The target is a YggU family protein from Eurotiales.

Target sequence: MSNPSSQLFRLIQNTATKHRHPKQISNKYSLQISCNVKPNASANREGIIAVGPEKVDVCVAAVPRDGEANAAVSRVFAQILKVPKSTVVVIRGLKSRDKTLCVSDLEIGSEGEEKFIQQVRQKLEEAVIKK

Starting minibinder sequence: MSEKDIEKLRRILEKAKRGEATPKDVGDFNNIAEYIIYDDEEEMRKYGFTKEEYEYLKRTVEKIDEEGEEGLIENYEFLEFLLKKLEEFLRRNQ

Co-folded model of the target and the binder:
Amino acid sequence: MSNPSSQLFRLIQNTATKHRHPKQISNKYSLQISCNVKPNASANREGIIAVGPEKVDVCVAAVPRDGEANAAVSRVFAQILKVPKSTVVVIRGLKSRDKTLCVSDLEIGSEGEEKFIQQVRQKLEEAVIKK
Amino acid sequence: MSEKDIEKLRRILEKAKRGEATPKDVGDFNNIAEYIIYDDEEEMRKYGFTKEEYEYLKRTVEKIDEEGEEGLIENYEFLEFLLKKLEEFLRRNQ
Repeated sequence: MSNPSSQLFRLIQNTATKHRHPKQISNKYSLQISCNVKPNASANREGIIAVGPEKVDVCVAAVPRDGEANAAVSRVFAQILKVPKSTVVVIRGLKSRDKTLCVSDLEIGSEGEEKFIQQVRQKLEEAVIKK
Repeated sequence: MSEKDIEKLRRILEKAKRGEATPKDVGDFNNIAEYIIYDDEEEMRKYGFTKEEYEYLKRTVEKIDEEGEEGLIENYEFLEFLLKKLEEFLRRNQ
């Protein structure tokens, strides 16, 4: 039962919204990553638990209030992928453990999209913490 | 909640009124909304929402989370409402 929208990674070439803009093709990409977030991990043990076929399992130190779960997820991925934290945001799943993360302002090398995704997967797999 | 958060919301509103939004705008909005939509009605009183306003808030935030960029664009009037409430909150807390 595969579903096209259930991909672990979605790499999207950025174009401006077409409304009221000149149309432009950008060499910048966004990467969307499907995650399952486990809050309430011990405070000193944030990180990736596993890279599954459809979702990355991630632990964050949870707080009972405001803003911190999404920020923690963004921080974990920004550190692992070595991108600015400001380019990593949770775009879906605001109050859900199932979240969609978006990493913006990426440049894809000449080796293409498949190789880029493979490199991302490898970075995440190498960062899996021991639990 | 900070002045920087409110400035981001202003920029998101201006873009939405022009029919523009990015995934980052959705993420920035979600971070702001996360301050106020935990299932604790005491947060409703903290920010000065009536019960009706809080239900409107919850429905619309959920809709934007579901629809992403299009949700921001289609609901810019909600963004205006939210911005006014948050500006009042910051002013009261100075």

Every structure and outcome here is a computed prediction, and none comes from an experiment.

The first round makes K24H and Y38F in the binder, and predicted affinity rises. K24, in helix 2, only grazes the target's S86 and V89. Histidine packs against T87 and V89 and hydrogen-bonds to S104 and the S86 backbone. Loop residue 38 trades packing on the target's R65 for light contact with P64, R65 and G67, and binder D39 loses its salt bridge to K95. The histidine is the likelier source of the gain, though neither mutation is tested alone. Both are kept, and this design becomes the parent.

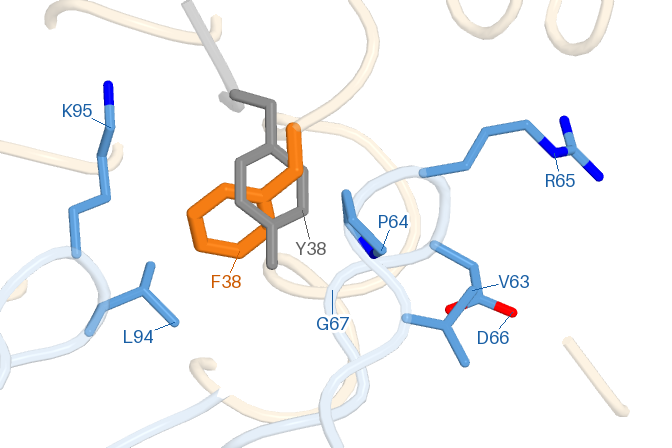
Y38F beside target P64, R65 and G67, with the old side chain gray, the new one orange and target residues blue. Here and below, any dashes link polar atoms that lie close in one sampled model; the text counts only contacts that most of the models share.

With H24R and E34S, the design ranks lower than the parent. Arginine keeps the bond to the target's S86 backbone and adds a salt bridge to D105, but gives up T87, V89 and S104. Farther along helix 2, the short serine hardly reaches target G67, N70 and L94, where glutamate packed and bonded to the N70 backbone. Either loss of fit could be responsible.

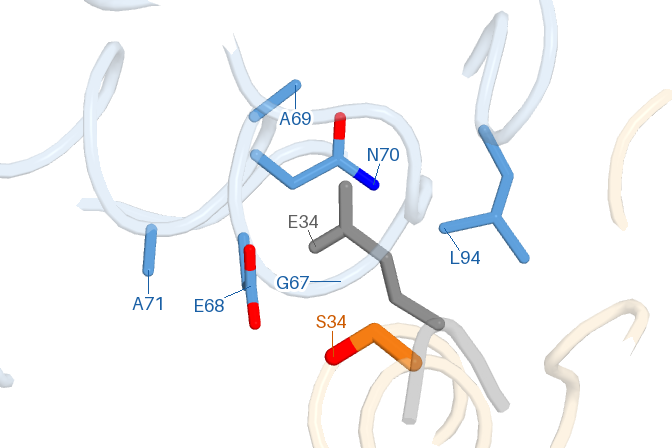
E34S with target G67, N70 and L94.

D28N and I37V leave predicted affinity essentially unchanged. Binder residue 28 brushes the target's V89 whether charged or neutral. In the loop, the smaller valine still packs on target K95 but no longer on L94, a contact that seems dispensable. The parent stays.

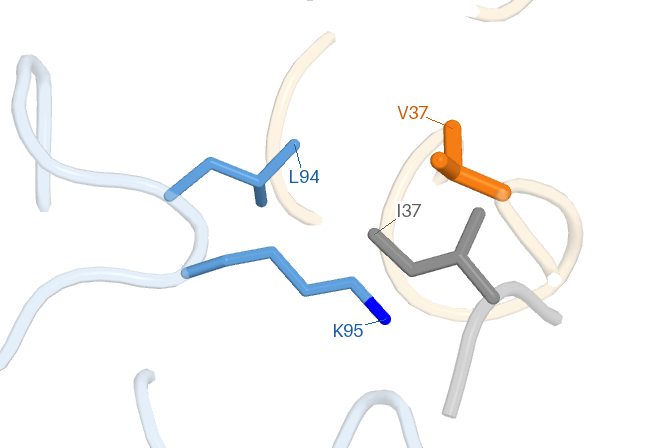
I37V with target L94 and K95.

Next comes D65L, which is predicted to bind far more weakly. The binder's D65, in helix 4, lies against target R92, G93 and L94 and hydrogen-bonds to the backbone of the last two. Leucine is similar in size but cannot make those bonds, and the variant has no reliable docked arrangement. This exposed stretch of backbone probably needs a polar partner.

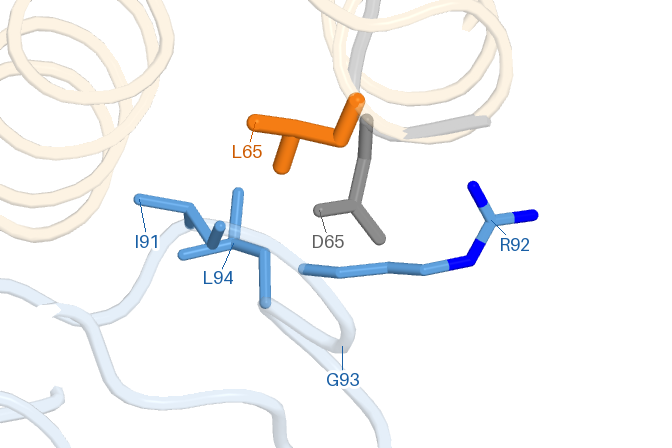
D65L laid onto the parent's pose, near target R92, G93 and L94.

N30F raises predicted affinity. The asparagine in helix 2 hydrogen-bonds to the target's V90 backbone and packs on L94. Phenylalanine gives up the bond and packs on both I91 and L94, while binder D65 loses its packing on R92 and L94. Covering two hydrophobic side chains with one ring apparently outweighs these losses, and F30 enters the parent.

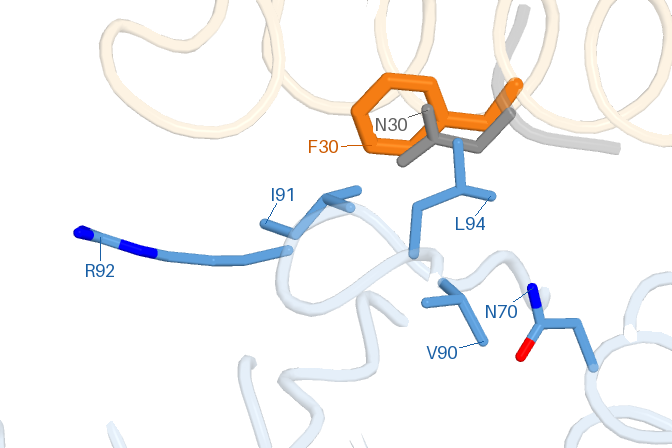
N30F with target V90, I91 and L94.

The E34Q variant also ranks higher and is carried forward. Glutamate packs on target G67, N70 and L94 and hydrogen-bonds to N70, whereas glutamine here packs only on G67, so the contacts do not explain the gain. Removing a negative charge near the target's D66 may help. Later models of designs carrying Q34 do show the bond to N70.

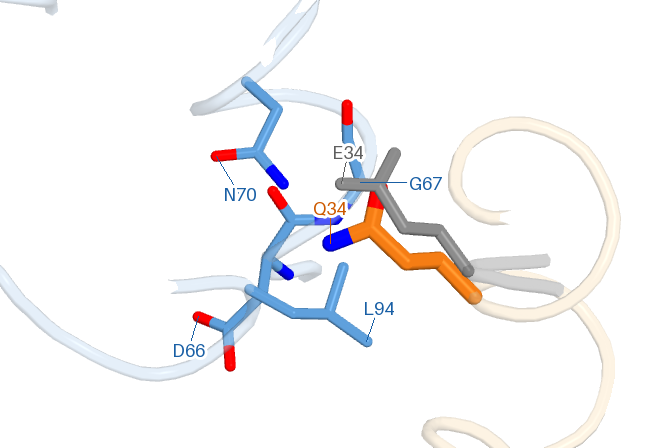
E34Q with target D66, G67, N70 and L94.

E67M makes no real difference to the ranking and is not kept. The binder's E67, in helix 4, only skims target R92, and methionine finds no stable partner. The position appears to lie outside the working interface.

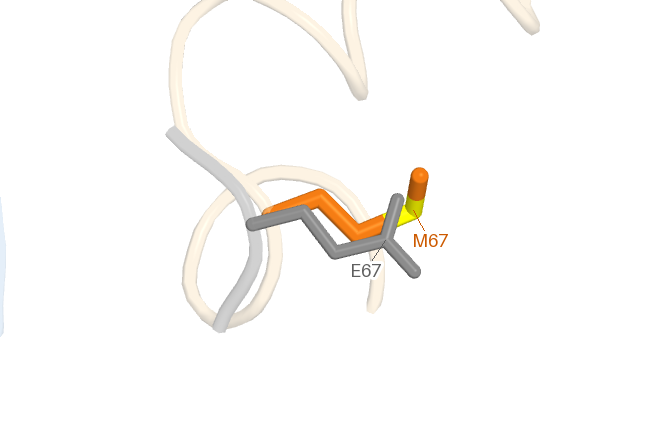
E67M, with no target residue close enough to draw.

With V26K, predicted affinity falls sharply. The valine in helix 2 packs on target I91. Lysine also does so and adds a hydrogen bond to the I91 backbone, but binder F38 loses its packing on D66 and K95, and binder D39 loses a salt bridge to target R65. A long, charged side chain may suit this hydrophobic spot poorly and shift the rest of the binder.

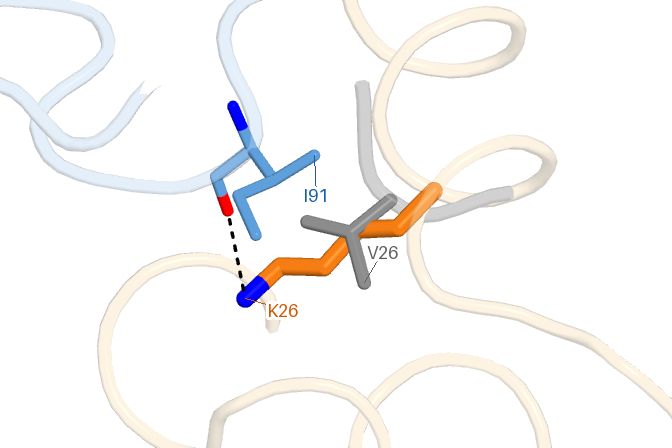
V26K with target I91.

D28E and A33V, both in helix 2, give a design predicted to bind more tightly. The longer glutamate brushes target S86 as well as V89, and residue 33 makes no lasting target contact in either form. Binder F38 gains packing on target R65, while H24 loses its bond to the S86 backbone and D39 its salt bridge to R65. These contacts offer no clear explanation, but both mutations join the parent.

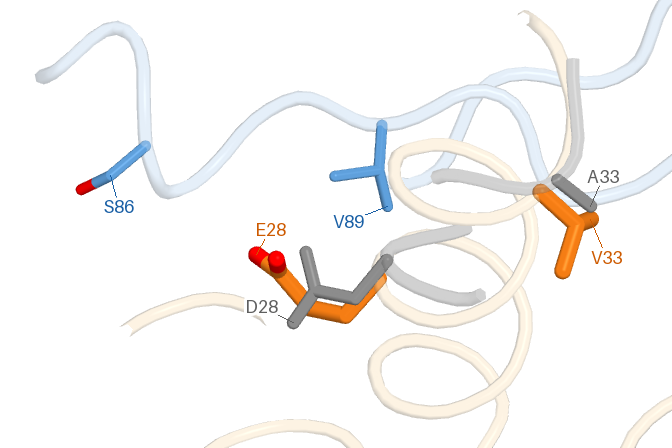
D28E and A33V, with target S86 and V89.

The following round pairs R18E with F38L, and the design ranks about level with the parent. Residue 18, in helix 1, barely reaches the target's H19 with either charge, and binder E20 picks up packing on target K18. Leucine at 38 packs only on D66, where phenylalanine covered R65, D66 and G67. The ring seems not to be essential, although the two mutations could offset each other. Neither is kept.

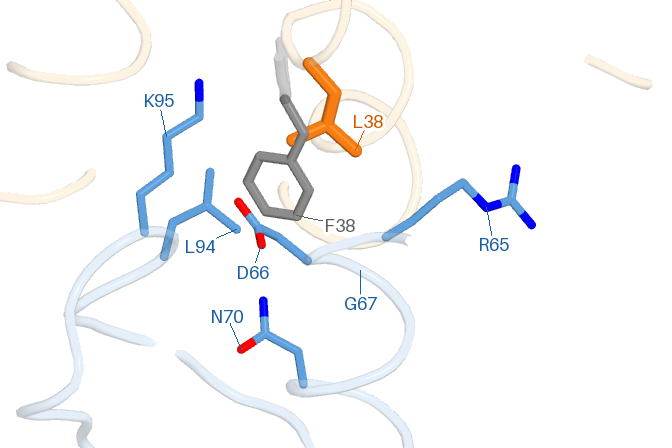
F38L with target R65, D66 and G67.

V26K, tried on the current parent, again lowers predicted affinity, this time plainly but less steeply. Lysine once more packs on target I91 and bonds to its backbone. Two separate losses suggest that this bond does not pay for placing a charge where the compact, nonpolar valine sat.

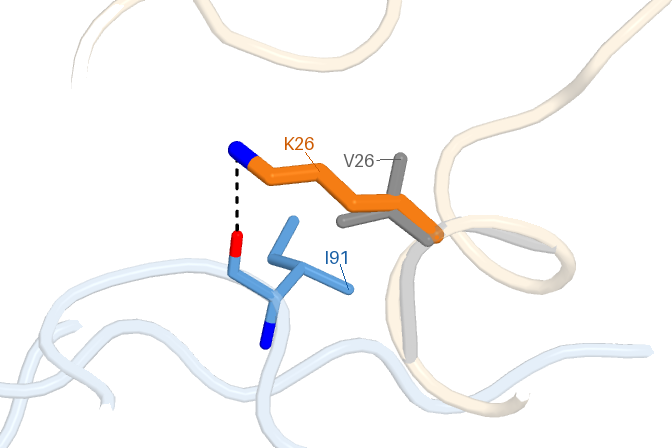
V26K beside target I91.

Combining E20M, P23F and F38L produces a design that ranks far lower. Binder loop residue 20 loses a faint contact with target H19. Phenylalanine at 23 packs on I91, as proline did, and L38 packs on D66 and K95 in place of the R65 to G67 stretch. Binder Q34 gains L94. Since F38L was tolerated earlier, suspicion falls on the other two. P23F puts a bulky ring in place of a small, rigid one near the start of helix 2, but its effect is not isolated.

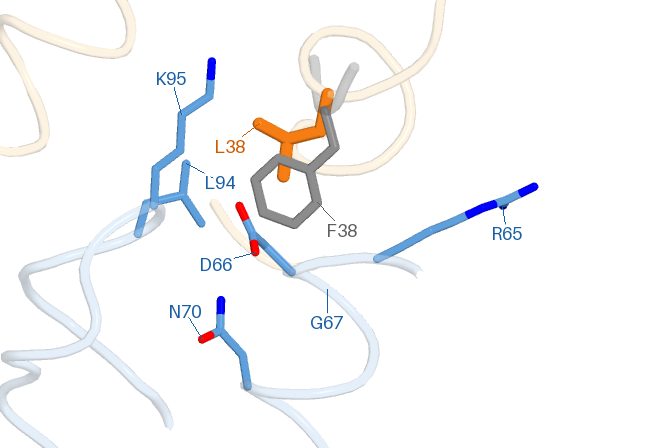
F38L with target R65, D66, G67 and K95.

A repeat of E67M leaves predicted affinity where it was. Neither glutamate nor methionine at this binder position holds a contact with the target, and the parent is unchanged.

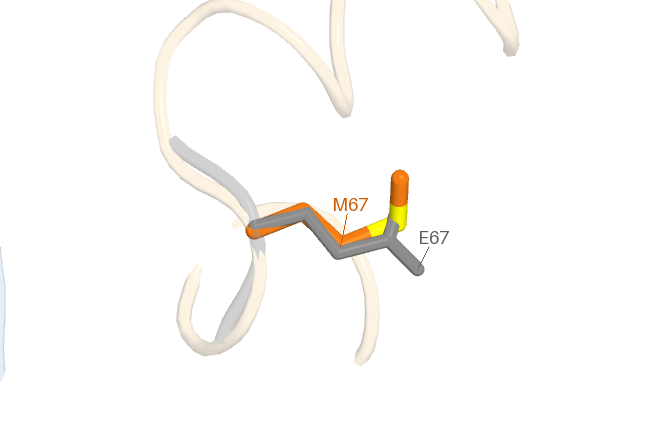
E67M, with no target residue in drawing range.

P23T with Q34R is predicted to bind much more weakly. Threonine still packs on target I91, but binder V26 no longer does. Arginine keeps contact with G67 and loses glutamine's hydrogen bond to N70. Binder Y35 gains packing and a hydrogen bond with target E68, and D65 gains packing on L94, while F38 leaves R65. The binder seems to settle differently, and either mutation could be the cause.

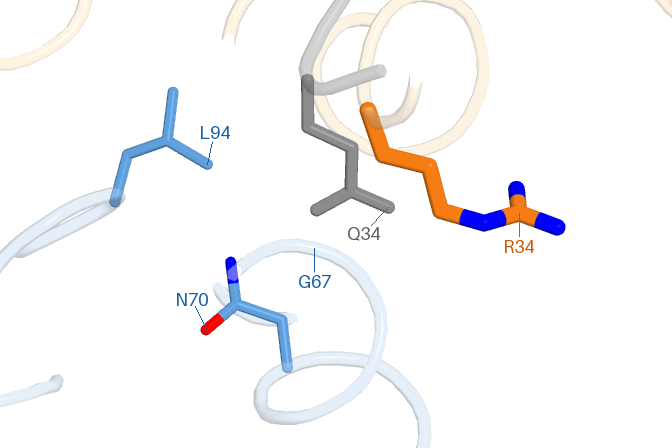
Q34R with target G67, N70 and L94.

Y35D, I36L and I37R go in together, and predicted affinity rises. At the end of helix 2 and the start of the next loop, Y35 packed on target G67, I37 grazed L94 and K95, and I36 had no regular partner. None of the replacements contacts the target steadily. Binder Q34 and D65 both gain packing on L94, although F38 loses R65 and D39 comes near the like-charged D66. The benefit may be indirect, through closer seating around L94. All three are retained.

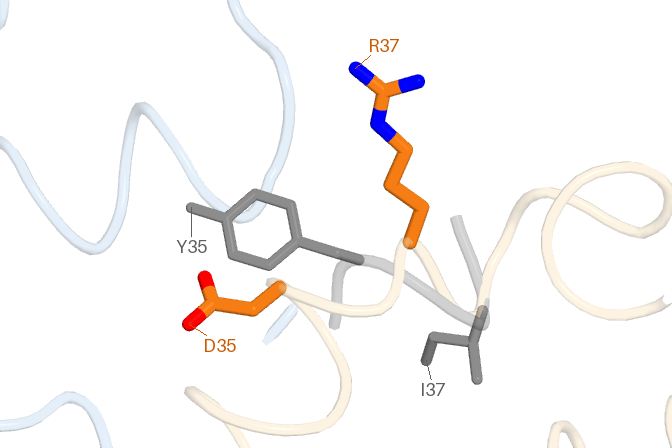
I37R and Y35D, with the old binder laid onto the new pose and no target residue close enough to draw.

With P23V and Q34H, predicted affinity falls steeply. Valine keeps the packing on target I91. Histidine preserves glutamine's contacts with G67, L94 and N70, and adds packing on D66 and a bond to the G67 backbone, so the contacts do not account for the drop. Every round that replaces P23 fares badly, which hints that proline's rigidity matters, although it is never changed alone.

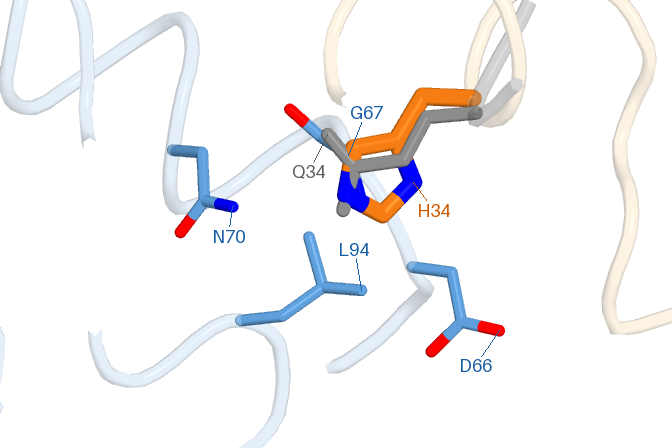
Q34H with target D66, G67, N70 and L94.

The best design is therefore the parent formed by adding Y35D, I36L and I37R, which also carries K24H, D28E, N30F, A33V, E34Q and Y38F. It ranks far above the starting design, and its interface is predicted with confidence.

Final sequence: MSEKDIEKLRRILEKAKRGEATPHDVGEFFNIVQDLRFDDEEEMRKYGFTKEEYEYLKRTVEKIDEEGEEGLIENYEFLEFLLKKLEEFLRRNQ

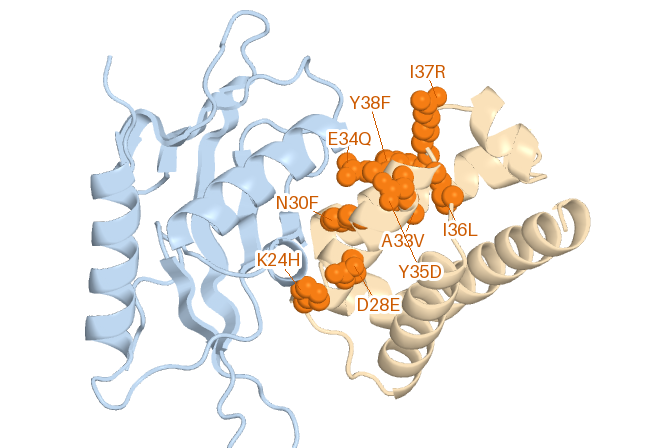
The whole final complex, with the target pale blue, the binder pale orange and side chains that differ from the start as orange spheres.

The predictions favor a binder that covers the target's I91 and L94 with nonpolar side chains: proline at 23 and valine at 26 on I91, and phenylalanine at 30 spanning both. Phenylalanine at 38 also reaches L94 in the final model, though leucine appeared tolerable there on an earlier parent.

Around this patch, they favor well-fitted polar groups. Binder D65 bonds to the backbone of target G93 and L94. H24 packs on T87 and V89 and bonds to S104, and the neutral Q34 lies against G67 and L94 and bonds to N70. Binder D39 pairs with target K95, although two like-charge approaches remain, binder D39 to target D66 and binder K58 to target K95.

The clearest things to avoid are a hydrophobic replacement for binder D65 and a lysine at 26. Replacing P23, putting arginine at 24, or putting serine, arginine or histidine at 34 also looks risky, though each was tried only alongside other mutations. Methionine at binder position 67 brings no predicted benefit, and an extra hydrogen bond elsewhere is no guarantee of one.